Interviewer: Which surface of the target, the bacterial molybdenum cofactor biosynthesis protein MoaD, does this 79-residue minibinder cover? Here are the sequences.

Target: MEIKVRLFATLREGRGKELMISLDDHPTTQMIIDQLNIKKEDVAILLINGRDGALDRVLEKTDVVSLFPPVGGG

Starting binder: SQEEVDEAVLKEARIALTIAKHAKQEPDEDILEVLRELYERFKKLAKKVKNKKLKKLARKMAKYIRKVYLEVKEELEEQ

Here is the predicted structure of the unmutated complex.
Amino acid sequence: MEIKVRLFATLREGRGKELMISLDDHPTTQMIIDQLNIKKEDVAILLINGRDGALDRVLEKTDVVSLFPPVGGG
Amino acid sequence: SQEEVDEAVLKEARIALTIAKHAKQEPDEDILEVLRELYERFKKLAKKVKNKKLKKLARKMAKYIRKVYLEVKEELEEQ
Repeated sequence: MEIKVRLFATLREGRGKELMISLDDHPTTQMIIDQLNIKKEDVAILLINGRDGALDRVLEKTDVVSLFPPVGGG
Repeated sequence: SQEEVDEAVLKEARIALTIAKHAKQEPDEDILEVLRELYERFKKLAKKVKNKKLKKLARKMAKYIRKVYLEVKEELEEQ
């Protein structure tokens, strides 16, 4: 199953802006960040199709994940 | 549940304000797609929530996100 992932700000460094991530059965955002070597503490905002999501939510093939890191001076 | 919908409006409004800041600082095509998705999400929340104050907030957030979307889109077209 391939999941579309958008990365923002410093998460793009060395990775790109938009990726297709290939995963086995029952993919989660946790599996995505593990595969991309992104630490949990470096994800401040996680959206699944524009909805506030969770790292352990099971994704479907039409889902798009968007990840934002913490930002200084908010 | 209605409690979950109420909590979603409040939390997602804060998230959307942070994302709007990102969009103004670093406009690009990917952030436009996120803003479009947030707009649709707040429209759905406005239909689901029964609390009148939170319904108004969800509607205000949808309008604000649309405004930010148009501002960012115009910025990209000037580049």

Designer: Two binder helices lie across the target strands bearing Phe8, Ile45, Leu47 and Phe68. Around this hydrophobic patch are the target's Arg6, Arg12 and Glu18, and a loop running from Asn49 to Asp52. All structures and binding outcomes here are computed, with no measurements behind them.

Interviewer: The binder's Ile31, in the second helix, rests on the target's Phe8 and Phe68. Is the I31M mutant worse at binding than the starting design?

Designer: No, it is predicted to be equivalent. Methionine reaches both rings, probably serving as a similar hydrophobic filler, and the binder's Glu26 gains a salt bridge to the target's Arg12. We keep isoleucine.

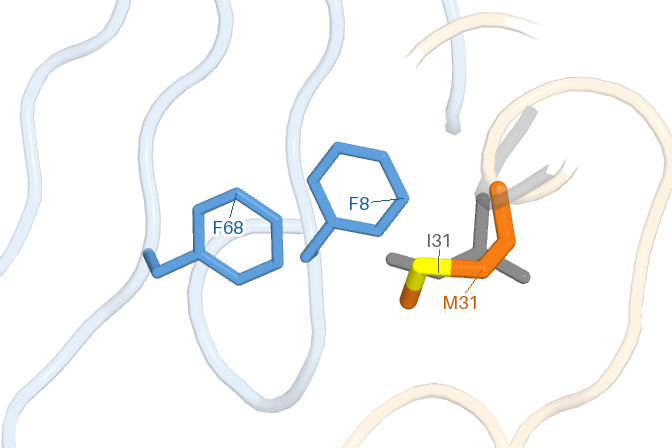
I31M beside the target's Phe8 and Phe68, with the old side chain gray, the new one orange and target residues blue. Only one of the repeated predictions is pictured each time, with dashes for its possible hydrogen bonds; the text goes by what most predictions agree on, which may be fewer bonds.

Interviewer: Further along that helix, Leu38 lies against the target's Gly50. Is binding worse or better with L38I?

Designer: Better, by prediction. Isoleucine meets the target's Leu47, so branching nearer the backbone may suit this edge of the hydrophobic patch. This mutant becomes the running best.

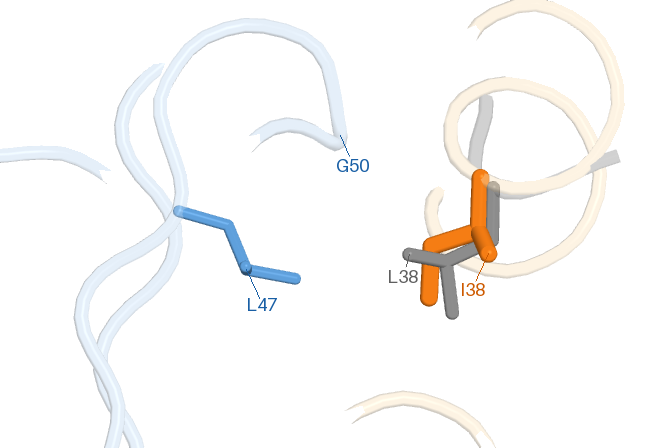
L38I with the target's Leu47 and Gly50.

Interviewer: In the binder's first helix, Glu12 touches the target's Asp52, acid against acid, while Ile31 sits on the two phenylalanines. Would you call E12V+I31L a stronger or weaker binder?

Designer: Much weaker, as modelled. Val12 hardly reaches Asp52, though Leu31 still meets both rings. Elsewhere, the binder's His22 gains contacts with the target's Pro69 and Val71, and its Asp30 leaves the target's Arg6. The binder may be shifting, but neither replacement can be singled out, and both are dropped.

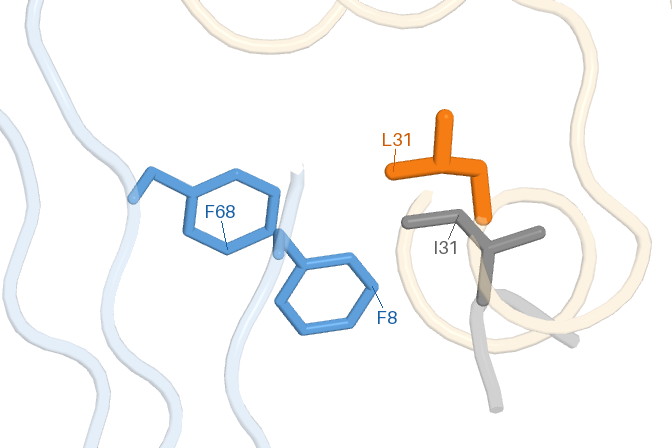
I31L, from E12V+I31L, with the target's Phe8 and Phe68.

Interviewer: Asp28, in the loop between the binder's helices, forms a salt bridge with the target's Arg12. What's the effect of D28I?

Designer: Negative, and the predicted loss is large. Isoleucine settles against the target's Phe8, but that apparently cannot make up for the lost charge pair. Aspartate stays.

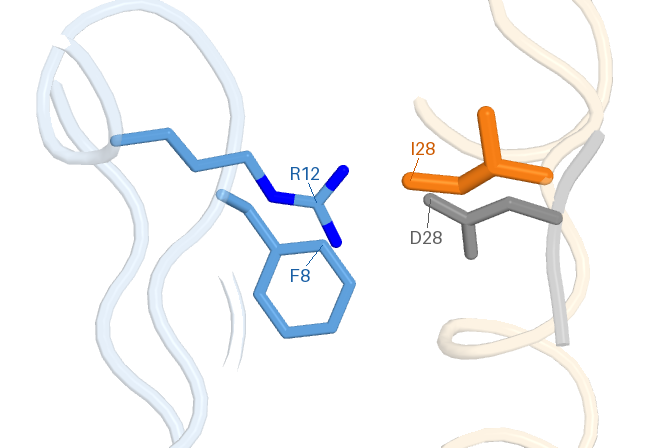
D28I with the target's Phe8 and Arg12.

Interviewer: Back to the binder's Ile31 on the target's Phe8 and Phe68. Would you classify I31V as affinity-enhancing, affinity-reducing or neutral?

Designer: Strongly affinity-reducing, in the prediction. Valine only grazes the rings, and the binder's Glu37 loses its salt bridge to the target's Arg6. Since methionine is tolerated, valine is probably just too short to fill the space. We keep Ile31.

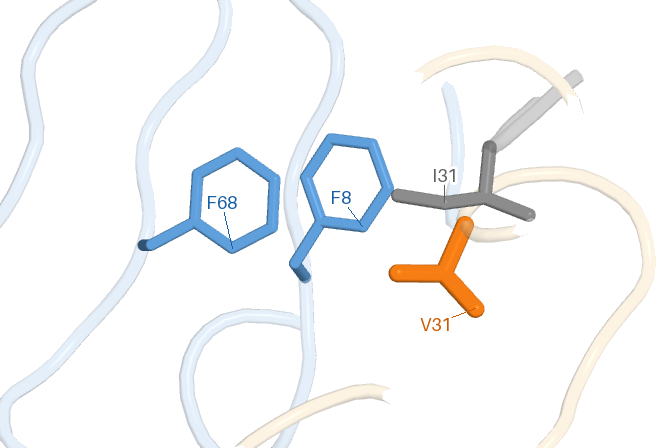
I31V with the target's Phe8 and Phe68.

Interviewer: Arg41, in the binder's second helix, lies against the target's Gly50 and Arg51. Does R41K weaken or strengthen binding?

Designer: It is expected to weaken it greatly. Lysine hydrogen-bonds to the Gly50 backbone but puts its charge close to Arg51, and the binder's Ile38 loses the target's Leu47. Arginine is positive too, so charge alone is no explanation; disturbed packing nearby may matter. The replacement is discarded.

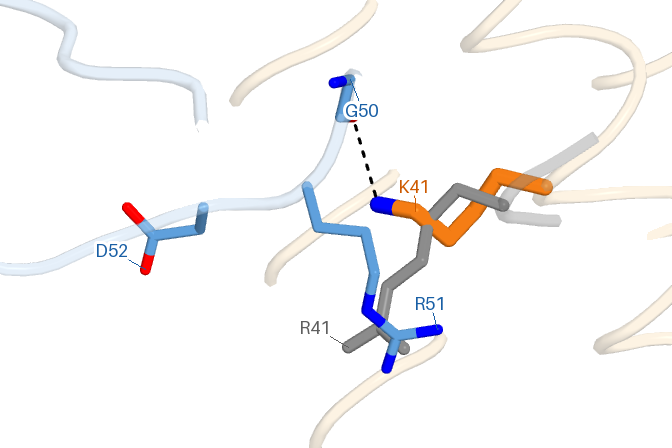
R41K with the target's Gly50, Arg51 and Asp52.

Interviewer: Ile19, in the first helix, sits on the target's Ile45 and Phe68. Is the I19E mutant worse at binding than the running best?

Designer: Yes, it is predicted to be far worse. No reliable binding arrangement emerges, so I can't describe new contacts. Burying a carboxylate against hydrophobic side chains would cost it its water with no partner in return, which is the likely trouble. Isoleucine stays.

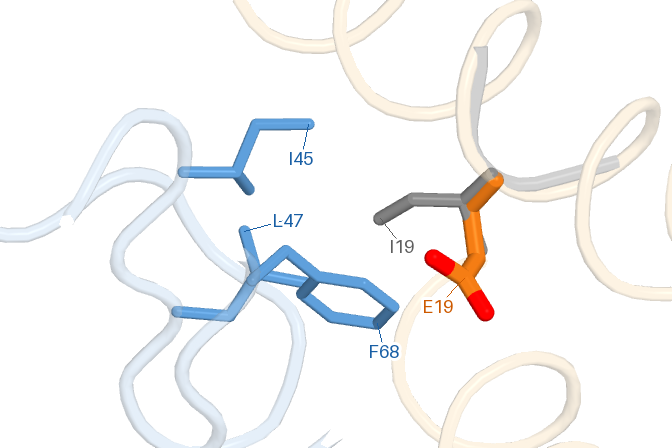
I19E, overlaid on the earlier design's pose, with the target's Ile45, Leu47 and Phe68.

Interviewer: Take the binder's Asp28 again, paired with the target's Arg12. Is binding worse or better with D28N?

Designer: Far worse, as computed. Asparagine merely brushes the target's Arg12 and Phe8. It has nearly aspartate's shape without the charge, so together with the isoleucine result it suggests that the negative charge is what counts. We keep Asp28.

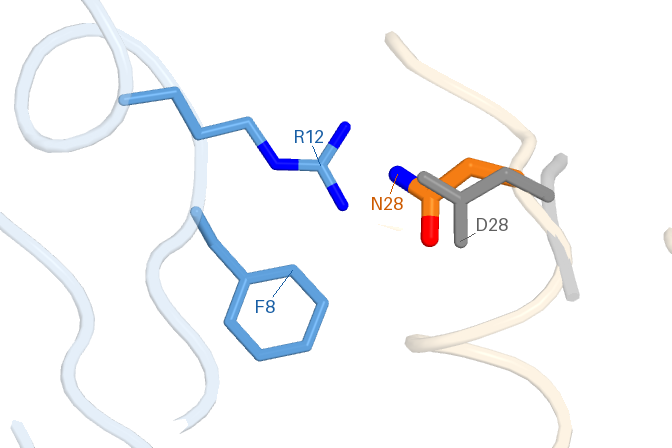
D28N with the target's Phe8 and Arg12.

Interviewer: The binder's Glu12 still lies against the target's Asp52. Would you call E12Q a stronger or weaker binder?

Designer: Stronger, the prediction says. Glutamine hydrogen-bonds to the backbone of the target's Gly50 and Asp52. The amide probably helps both by removing the repulsion and by offering a hydrogen-bond donor that glutamate lacks. This is the new running best, carrying L38I+E12Q.

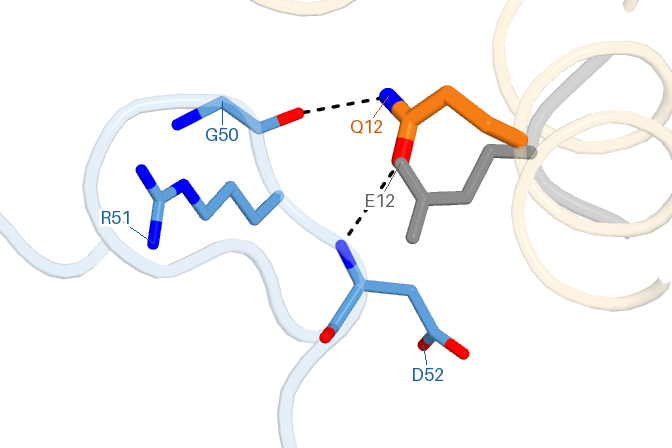
E12Q with the target's Gly50, Arg51 and Asp52.

Interviewer: So Gln12 holds that loop's backbone, while Glu33, in the binder's second helix, only skims the target's Arg6. What's the effect of Q12G+E33Q?

Designer: Negative, as modelled. Gly12 makes no lasting contact with the target, and Gln33 remains as marginal as glutamate. Lost hydrogen bonds and glycine's poor fit in helices are plausible causes, though this mutant doesn't separate the replacements. Neither is kept.

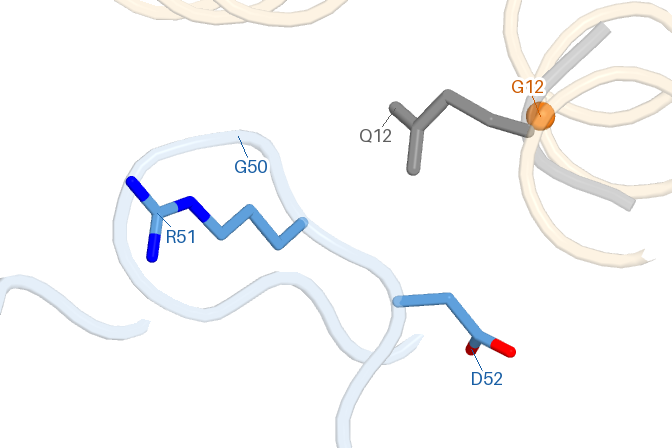
Q12G, from Q12G+E33Q, with the target's Gly50, Arg51 and Asp52.

Interviewer: Asp30, in the binder's second helix, touches the target's Arg6 and Phe8 and is near its negative Glu18. The binder's Arg41 lies against the target's Arg51. How would you classify D30S+R41T?

Designer: Affinity-enhancing, by prediction. Ser30 keeps Phe8 and hydrogen-bonds to Glu18, while Thr41 rests on Arg51 without a charge. Each removes a like-charge pairing, which may explain the gain, although the binder's Lys48 now comes near Arg51. I can't divide the credit, and both replacements join the running best.

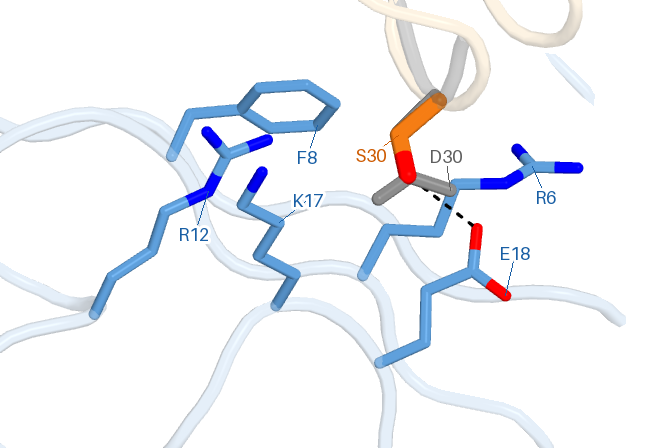
D30S, from D30S+R41T, with the target's Arg6, Phe8, Arg12, Lys17 and Glu18.

Interviewer: Thr18, in the binder's first helix, touches the target's Ile45. Does T18N weaken or strengthen binding?

Designer: Neither; predicted binding is steady. The more polar asparagine scarcely meets Ile45, which suggests this contact contributes little. Threonine stays.

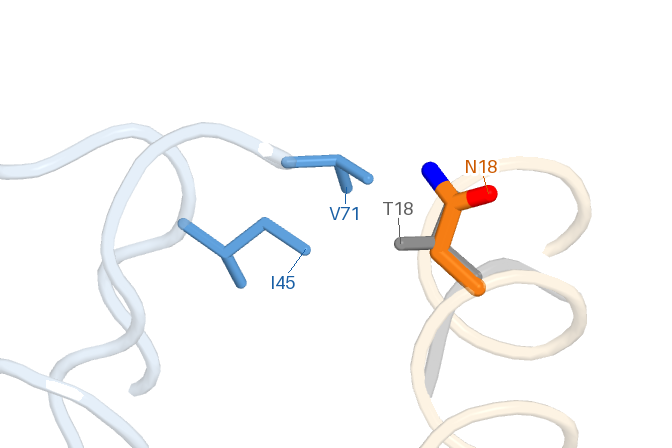
T18N with the target's Ile45 and Val71.

Interviewer: The binder's Ser30 touches the target's Phe8 and hydrogen-bonds to its Glu18. Is the S30V mutant worse at binding than the running best?

Designer: No, it is computed to be equivalent. Valine gives up the hydrogen bond but nestles among the target's Arg6, Phe8, Lys17 and Glu18. Packing may compensate, or a small uncharged side chain may be all this site needs. We keep serine.

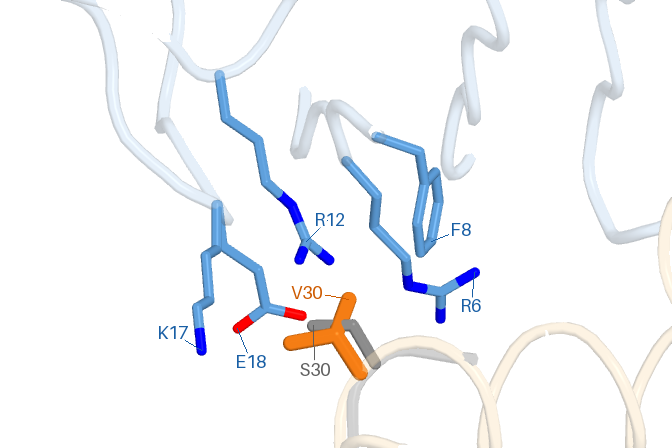
S30V with the target's Arg6, Phe8, Arg12, Lys17 and Glu18.

Interviewer: His22, in the binder's first helix, rests on the target's Phe8 and Phe68, and Glu33 still skims the target's Arg6. Is binding worse or better with H22F+E33Q?

Designer: Neither; it is about unchanged in the prediction. Phe22 meets the same rings, as one aromatic standing in for another might, and Gln33 stays at the fringe. Neither is carried forward.

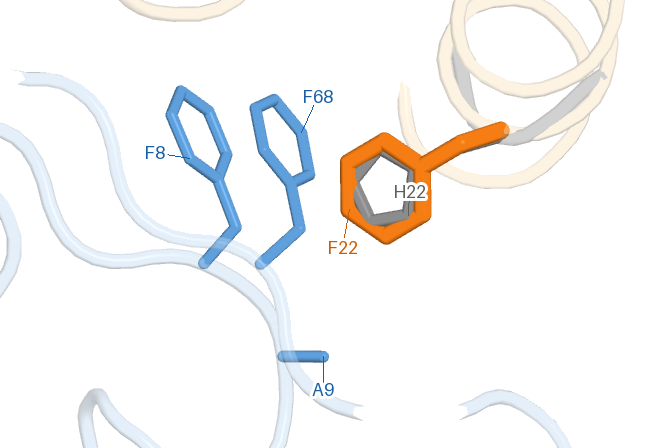
H22F, from H22F+E33Q, with the target's Phe8, Ala9 and Phe68.

Interviewer: And with H22F alone, replacing that histidine on the two rings, is the binder stronger or weaker?

Designer: Neither; it is predicted to be comparable. Here phenylalanine touches the target's Phe68 and Val71, so either ring seems adequate. It also implies that E33Q matters little, which points to Q12G as the likelier cause of the loss with Q12G+E33Q. His22 stays.

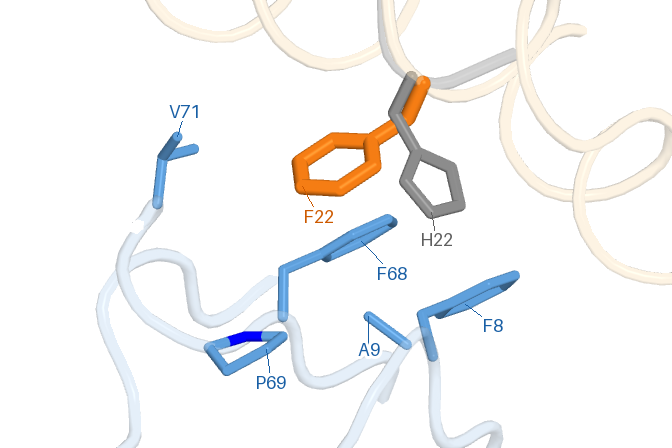
H22F with the target's Phe8, Ala9, Phe68, Pro69 and Val71.

Interviewer: Glu26, in the binder's loop, lightly touches the target's Ala9, and Ile38 sits on the target's Leu47 and Gly50. What's the effect of E26T+I38Y?

Designer: Strongly negative, as computed. Thr26 just grazes the target's Arg12, and Tyr38 still meets Leu47 and Gly50. However, the binder's Gln12 trades its backbone hydrogen bonds for one to the Asp52 side chain, and Thr41 loses the target's Arg51. The bulky tyrosine may crowd that loop, though E26T could contribute. Both are dropped.

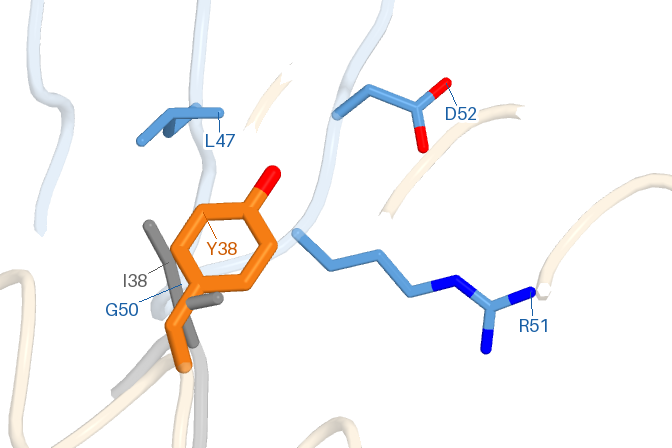
I38Y, from E26T+I38Y, with the target's Leu47, Gly50, Arg51 and Asp52.

Interviewer: Which design comes out best overall?

Designer: The one carrying E12Q+D30S+L38I+R41T. It is predicted to bind far better than the starting design, with a confidently modelled interface.

Its sequence is: SQEEVDEAVLKQARIALTIAKHAKQEPDESILEVLREIYETFKKLAKKVKNKKLKKLARKMAKYIRKVYLEVKEELEEQ

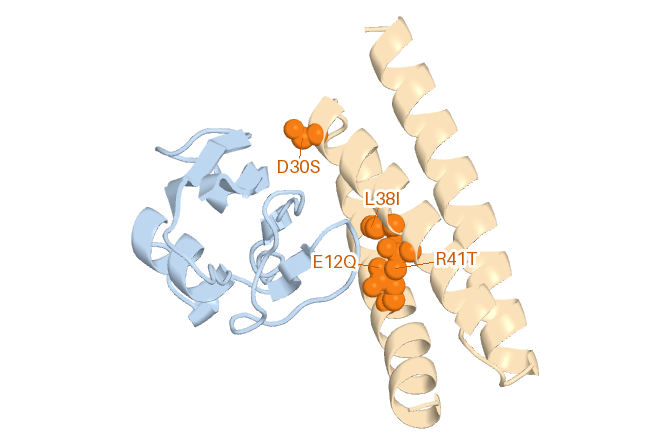
The final complex, with the target pale blue, the binder pale orange and side chains that differ from the start as orange spheres.

Interviewer: So what does this target want from a binder?

Designer: The predictions favor hydrophobic side chains of the right size over the central patch: Ile19 on the target's Ile45 and Phe68, isoleucine or methionine at binder position 31 on Phe8 and Phe68, and Ile38 against Leu47 and Gly50. The binder's Ile15 and Val34 add packing, and its Lys11 and Glu37 form salt bridges with the target's Asp52 and Arg6, though no mutant tests these four.

Around the rim, they favor a negative Asp28 facing the target's Arg12, and a neutral Gln12 bonding to the backbone of its Gly50 and Asp52. Serine or valine at binder position 30 and threonine at 41 also suit, with the caveat that those sites improve as a pair. Positions 18, 22 and 33 look tolerant.

They argue against an acid at binder position 19, a shortened side chain at 31, loss of the charge at 28 and lysine at 41. Less certainly, they disfavor glycine at 12, a bulky ring at 38, and like charges facing each other across the rim.